# Point mutations in a minibinder modelled against a DUF7480 domain-containing protein

The starting design was a helical minibinder of 74 residues, modelled against a DUF7480 domain-containing protein from Enterobacterales. Its third and fourth helices lay across the target's strands and adjoining loops, while its first two touched the target's N-terminal helix. No design was made or assayed; all structures and binding effects are predictions.

Target sequence: MHKFIIIPLVFLLSGCWHANDPRPVMVNADVSTNAGKLCVKAPDVSDDEYILYVDLFDYKEQKDIATIDFSANPVKLDEKNCLPSPDIQYEVNGKYAYRASTVLQKKQAKKINPHRRTIMATFFIKEVNGEKQAVDALNM

Starting binder sequence: NQILELLREFFTEDEIEPFLKDFQKFLERYQRGELDEETYDELERKINKKHGPEGFRIMMKMQELVEEMAKQAQ

Binder residues Glu37 and Asp41 formed salt bridges with target Arg116, binder Glu44 with target Arg99, and binder Glu67 with target Arg23. The binder's Tyr40, Phe56 and Met60 covered the target segment from Pro22 to Met26. Each variant was compared with the incumbent, the best design up to that point.

## 1. Binder position 37

Tyrosine in place of Glu37 was predicted to be severely damaging. The glutamate had hydrogen-bonded to target Gln108 and His115 and paired with Arg116. The variant could not be placed reliably on the target, so poor accommodation of the bulky ring is only a possible explanation.

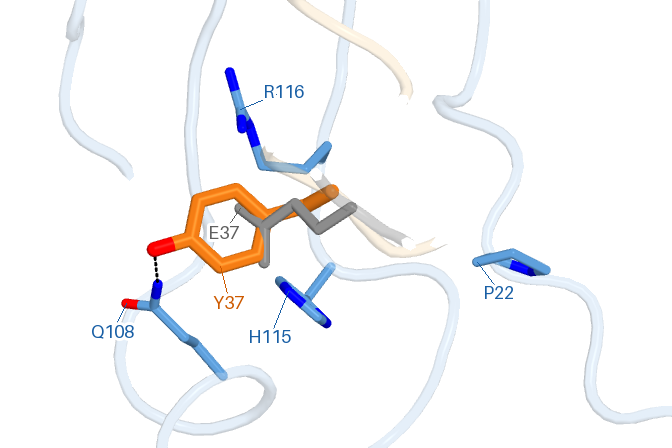
Tyrosine (orange) in place of Glu37 (gray), with target Gln108, His115 and Arg116 in blue. Here and below, any dashes link polar atoms that lie close in one sampled model; a bond that most other predictions lack is treated as absent in the text.

## 2. Binder position 36

The modelled interface deteriorated with isoleucine in place of Asp36. Both residues merely grazed target Pro22 from a binder loop. Elsewhere, binder Glu44 lost its packing against target Arg99, suggesting an indirect effect on how the third helix sat.

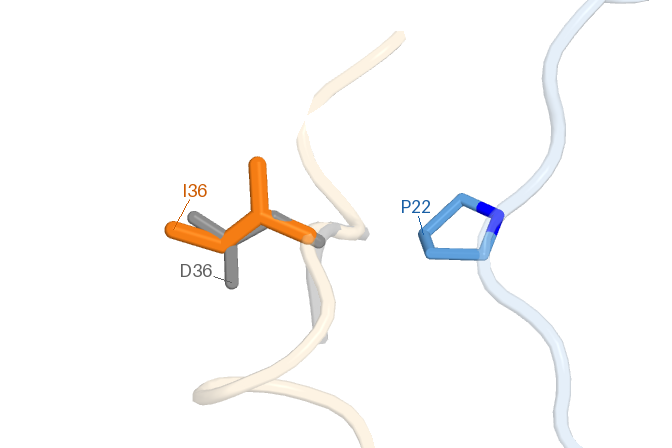
Isoleucine in place of Asp36, with target Pro22.

## 3. Binder position 30

Arginine in place of Tyr30 was predicted to be neutral and was not retained. In this second-helix position, a salt bridge to target Asp21 replaced the tyrosine's hydrogen bond and packing with that residue, apparently an even exchange.

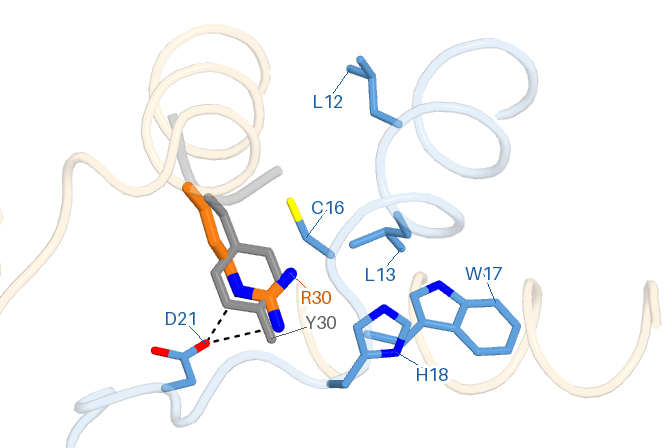
Arginine in place of Tyr30, with target Leu13, His18 and Asp21.

## 4. Binder position 41

Lysine in place of Asp41 was predicted to be strongly deleterious. The aspartate had linked the third helix to target Arg116. No dependable binding arrangement emerged for the variant, plausibly because the charge reversal turned attraction into repulsion.

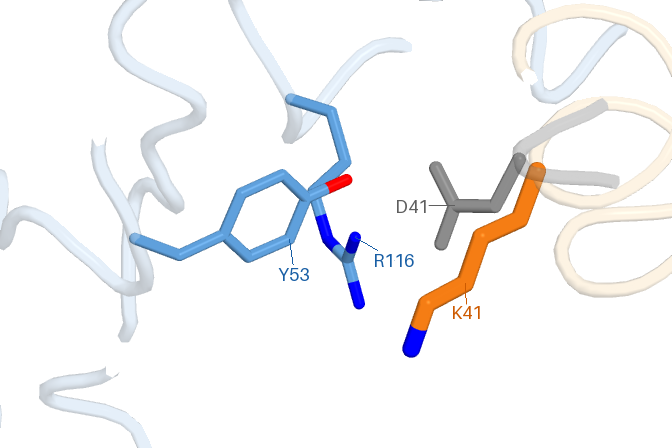
Lysine in place of Asp41, with target Tyr53 and Arg116.

## 5. Binder position 41

With alanine in place of Asp41, the modelled interface deteriorated. Alanine made no lasting contact to replace the salt bridge with target Arg116. Binder Glu44 and Ala70 also lost packing against target Arg99 and Leu13, respectively, although binder Glu67 gained contact with target Trp17. The penalty was milder than with lysine, consistent with removing an attraction without adding a repulsion.

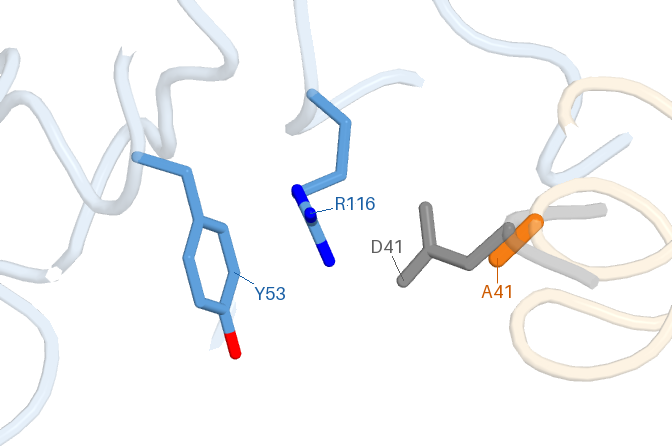
Alanine in place of Asp41, with target Tyr53 and Arg116.

## 6. Binder position 37

Alanine in place of Glu37 was predicted to be beneficial, and this variant became the incumbent. Alanine still rested against target His115 but gave up the glutamate's hydrogen bonds and salt bridge. Binder Asp41 gained packing against target Tyr53, and binder Glu44 and Arg57 gained hydrogen bonds to target Thr118 and Asn28, respectively.

The small side chain may have let the helices settle more favorably. That would explain a net gain even though binder Tyr30 lost its hydrogen bond to target Asp21 and binder Met60 its packing against target Met26.

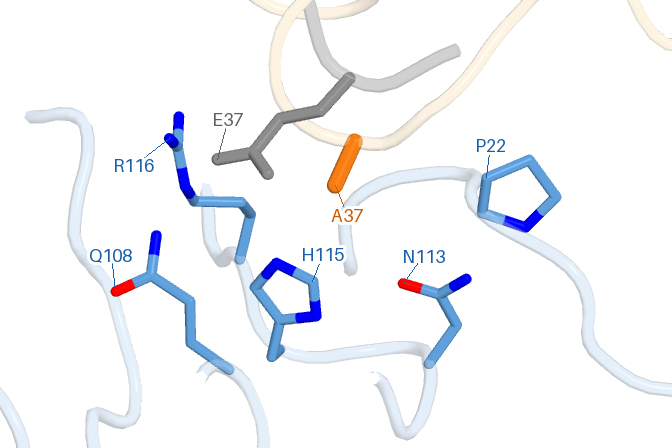
Alanine in place of Glu37, with target Gln108, His115 and Arg116.

## 7. Binder position 10

Lysine in place of Phe10 was predicted to be tolerated, leaving the incumbent unchanged. The ring, on the first helix, had lain against target Met140, whereas lysine only brushed target Asn139. That hydrophobic contact seemingly contributed little.

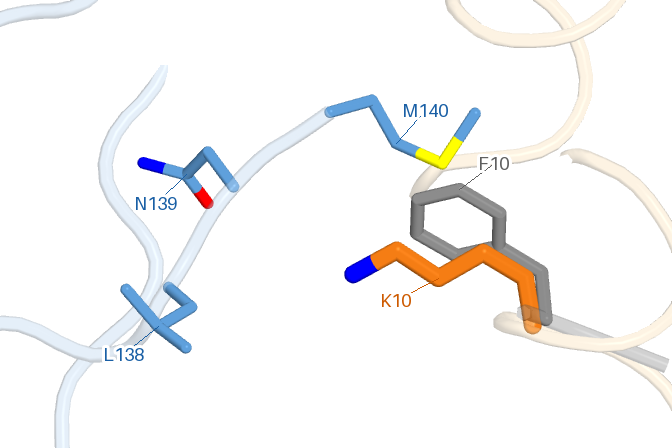
Lysine in place of Phe10, with target Asn139 and Met140.

## 8. Binder position 64

The modelled interface improved with aspartate in place of Glu64, and the mutation was carried forward alongside Ala37. Glutamate had made only marginal contact with target Arg23, but aspartate formed a salt bridge with it. Since the charge was unchanged, the shorter side chain probably positioned its carboxylate better. Binder Glu54, also on the fourth helix, gained packing against target Met140.

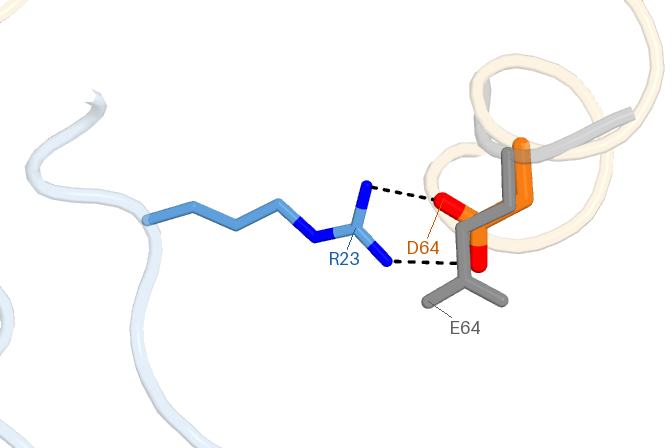
Aspartate in place of Glu64, with target Arg23.

## 9. Binder position 70

Glutamate in place of Ala70 was predicted to be deleterious. Late in the fourth helix, alanine had lightly touched target Ser14 and Trp17, and glutamate made similarly faint contact with target Leu13 and Gly15. An unpaired charge may have been unfavorable beside this largely nonpolar stretch.

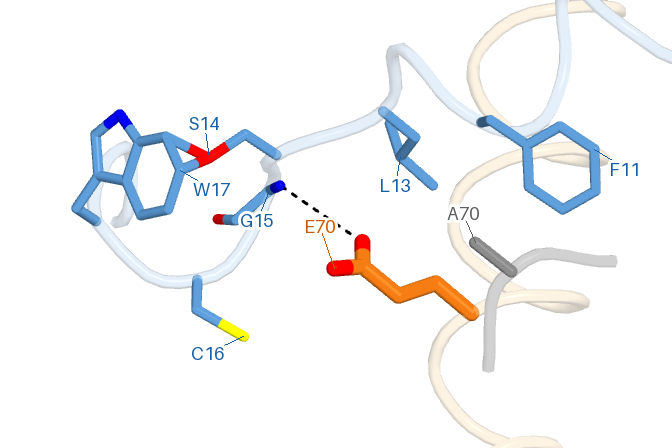
Glutamate in place of Ala70, with target Leu13, Ser14, Gly15 and Trp17.

## 10. Binder position 61

Serine in place of Lys61 was predicted to be neutral and was not adopted. Target Met140 lost contact with this position and with binder Phe10 and Glu54, and binder Asp41 lost packing against target Arg116. A new contact between binder Met69 and target Val10 may have compensated, or the lost contacts may have mattered little.

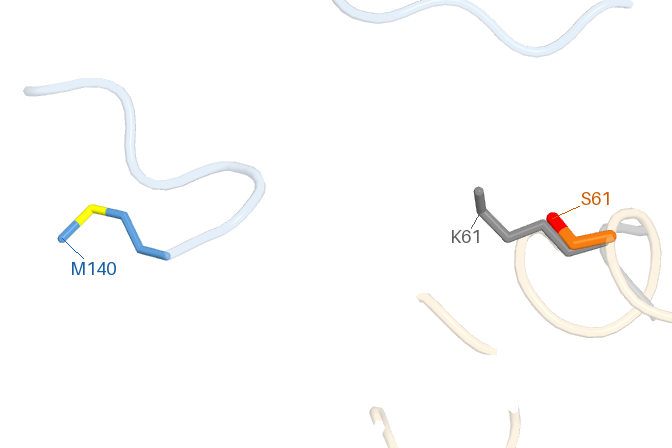
Serine in place of Lys61, with target Met140.

## 11. Binder position 45

With isoleucine in place of Arg45, the modelled interface deteriorated sharply. In the incumbent, this third-helix arginine lay against target Tyr53 and formed a salt bridge with Asp55, despite the nearby positive charge of target Arg99. Isoleucine scarcely reached Tyr53 and Arg99, and contacts shifted elsewhere, with binder Ala37 leaving target His115. The branched, uncharged side chain probably lacked both the reach and the charge that suited this site.

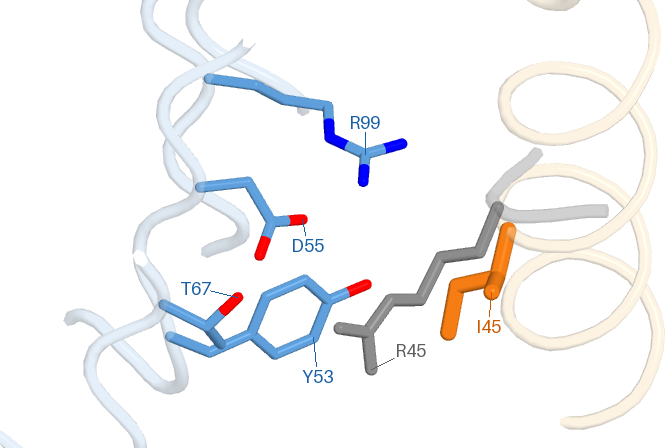
Isoleucine in place of Arg45, with target Tyr53, Asp55 and Arg99.

## 12. Binder position 23

Tryptophan in place of Phe23 was predicted to be damaging. Neither residue contacted the target consistently, so direct contacts did not explain the result. The larger ring may have disturbed the binder's own packing. Elsewhere, target Arg23 lost a hydrogen bond with binder Gln63 and paired with binder Glu67, which came close to the like-charged target Asp21.

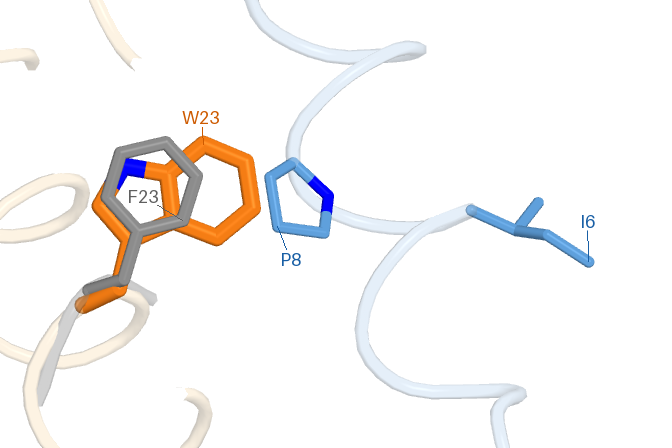
Tryptophan in place of Phe23, with target Ile6 and Pro8.

## 13. Binder position 57

Lysine in place of Arg57 left the modelled interface about as favorable as before, and the incumbent stood. From the fourth helix, arginine had contacted target Met26, Met120 and Met140 and hydrogen-bonded to Asn28. Lysine preserved only the Met26 contact, suggesting that its aliphatic stem supplied the packing that mattered most.

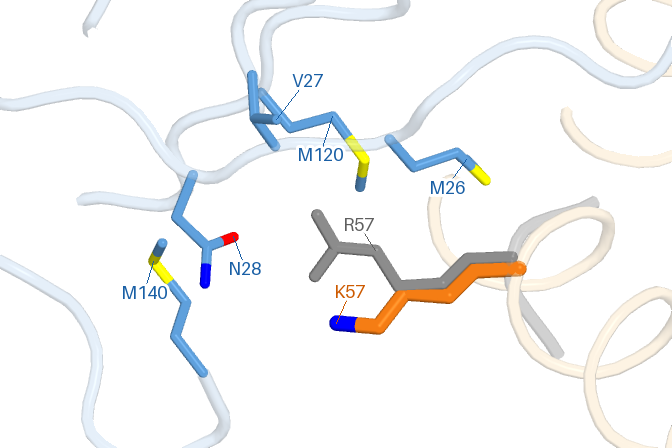
Lysine in place of Arg57, with target Met26, Asn28, Met120 and Met140.

## 14. Binder position 57

Methionine in place of Arg57 was predicted to be deleterious. Of the arginine's target partners, only Met120 remained, and binder Arg45 lost its salt bridge to target Asp55. Either that indirect loss or separation from target Met26, which lysine had still reached, could account for the decline.

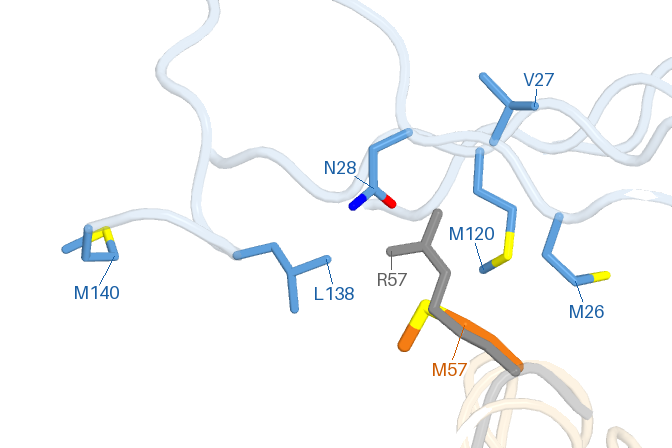
Methionine in place of Arg57, with target Met26, Asn28, Met120 and Met140.

## 15. Binder position 67

Lysine in place of Glu67 was predicted to be advantageous and joined Ala37 and Asp64 in the incumbent. It preserved packing against target Trp17 and added a salt bridge to target Asp21, which apparently outweighed its proximity to the positive target Arg23. Binder Met69 also gained contact with target Val10.

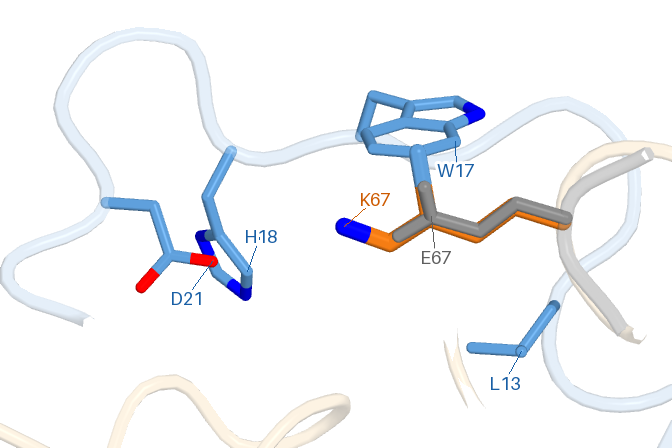
Lysine in place of Glu67, with target Trp17 and Asp21.

## 16. Binder position 57

Methionine in place of Arg57, now in the incumbent containing Lys67, was predicted to be neutral and was not kept. The hydrogen bond to target Asn28 disappeared, as did some packing against target His2 and Ile6. This time, however, methionine maintained contact with target Met26 and Met120 and added Met140, while binder Arg45 kept its salt bridge. These differences may explain why the same mutation fared better in this background.

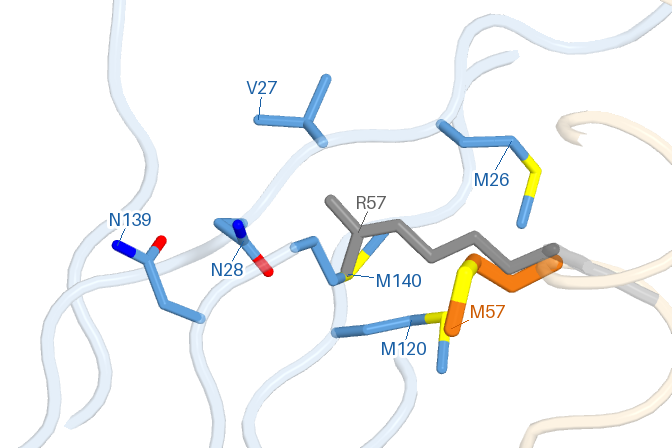
Methionine in place of Arg57, with target Met26, Asn28, Met120 and Met140.

## The final design and the target's preferences

The best design combined alanine in place of Glu37, aspartate in place of Glu64 and lysine in place of Glu67. Its interface was modelled with confidence and was predicted to be greatly improved over the start.

Final binder sequence: NQILELLREFFTEDEIEPFLKDFQKFLERYQRGELDAETYDELERKINKKHGPEGFRIMMKMQDLVKEMAKQAQ

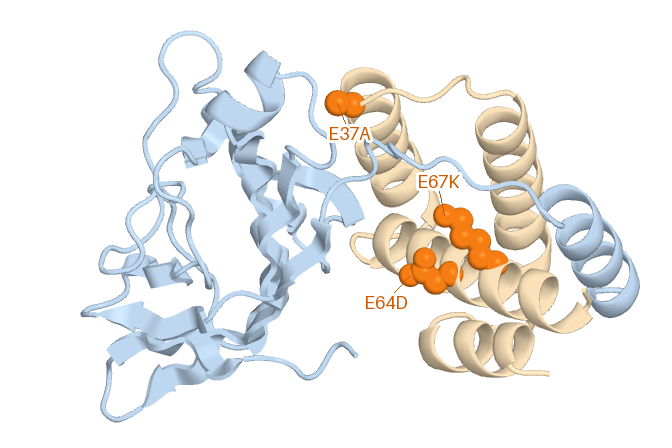
The final complex, with the target pale blue, the binder pale orange and the side chains that differ from the start as orange spheres.

The predictions favored charges matched to their local partners. On the binder's third helix, this meant aspartate at 41 facing target Arg116, and arginine at 45 reaching target Tyr53 and Asp55. On the fourth, it meant a short acid at 64 for target Arg23, and lysine at 67 for target Trp17 and Asp21. Binder position 37 did best with a small side chain, even at the cost of a salt bridge. Position 57 accepted long, flexible side chains in the models where they stayed against target Met26.

The final interface also included binder Tyr40 and Phe56 against target Pro24, binder Glu44 paired with target Arg99, and binder Pro53 against target Phe57 and Tyr59. Hydrophobic residues, including binder Leu4, Leu27 and Val66, lined the target's N-terminal helix. These positions were not varied, so their importance is inferred from contacts alone.

The predictions disfavored removing or reversing the binder's charge at 41, placing isoleucine at 36 or 45, introducing a bulky ring at 37 or a larger one at 23, and adding an unpaired acid at 70.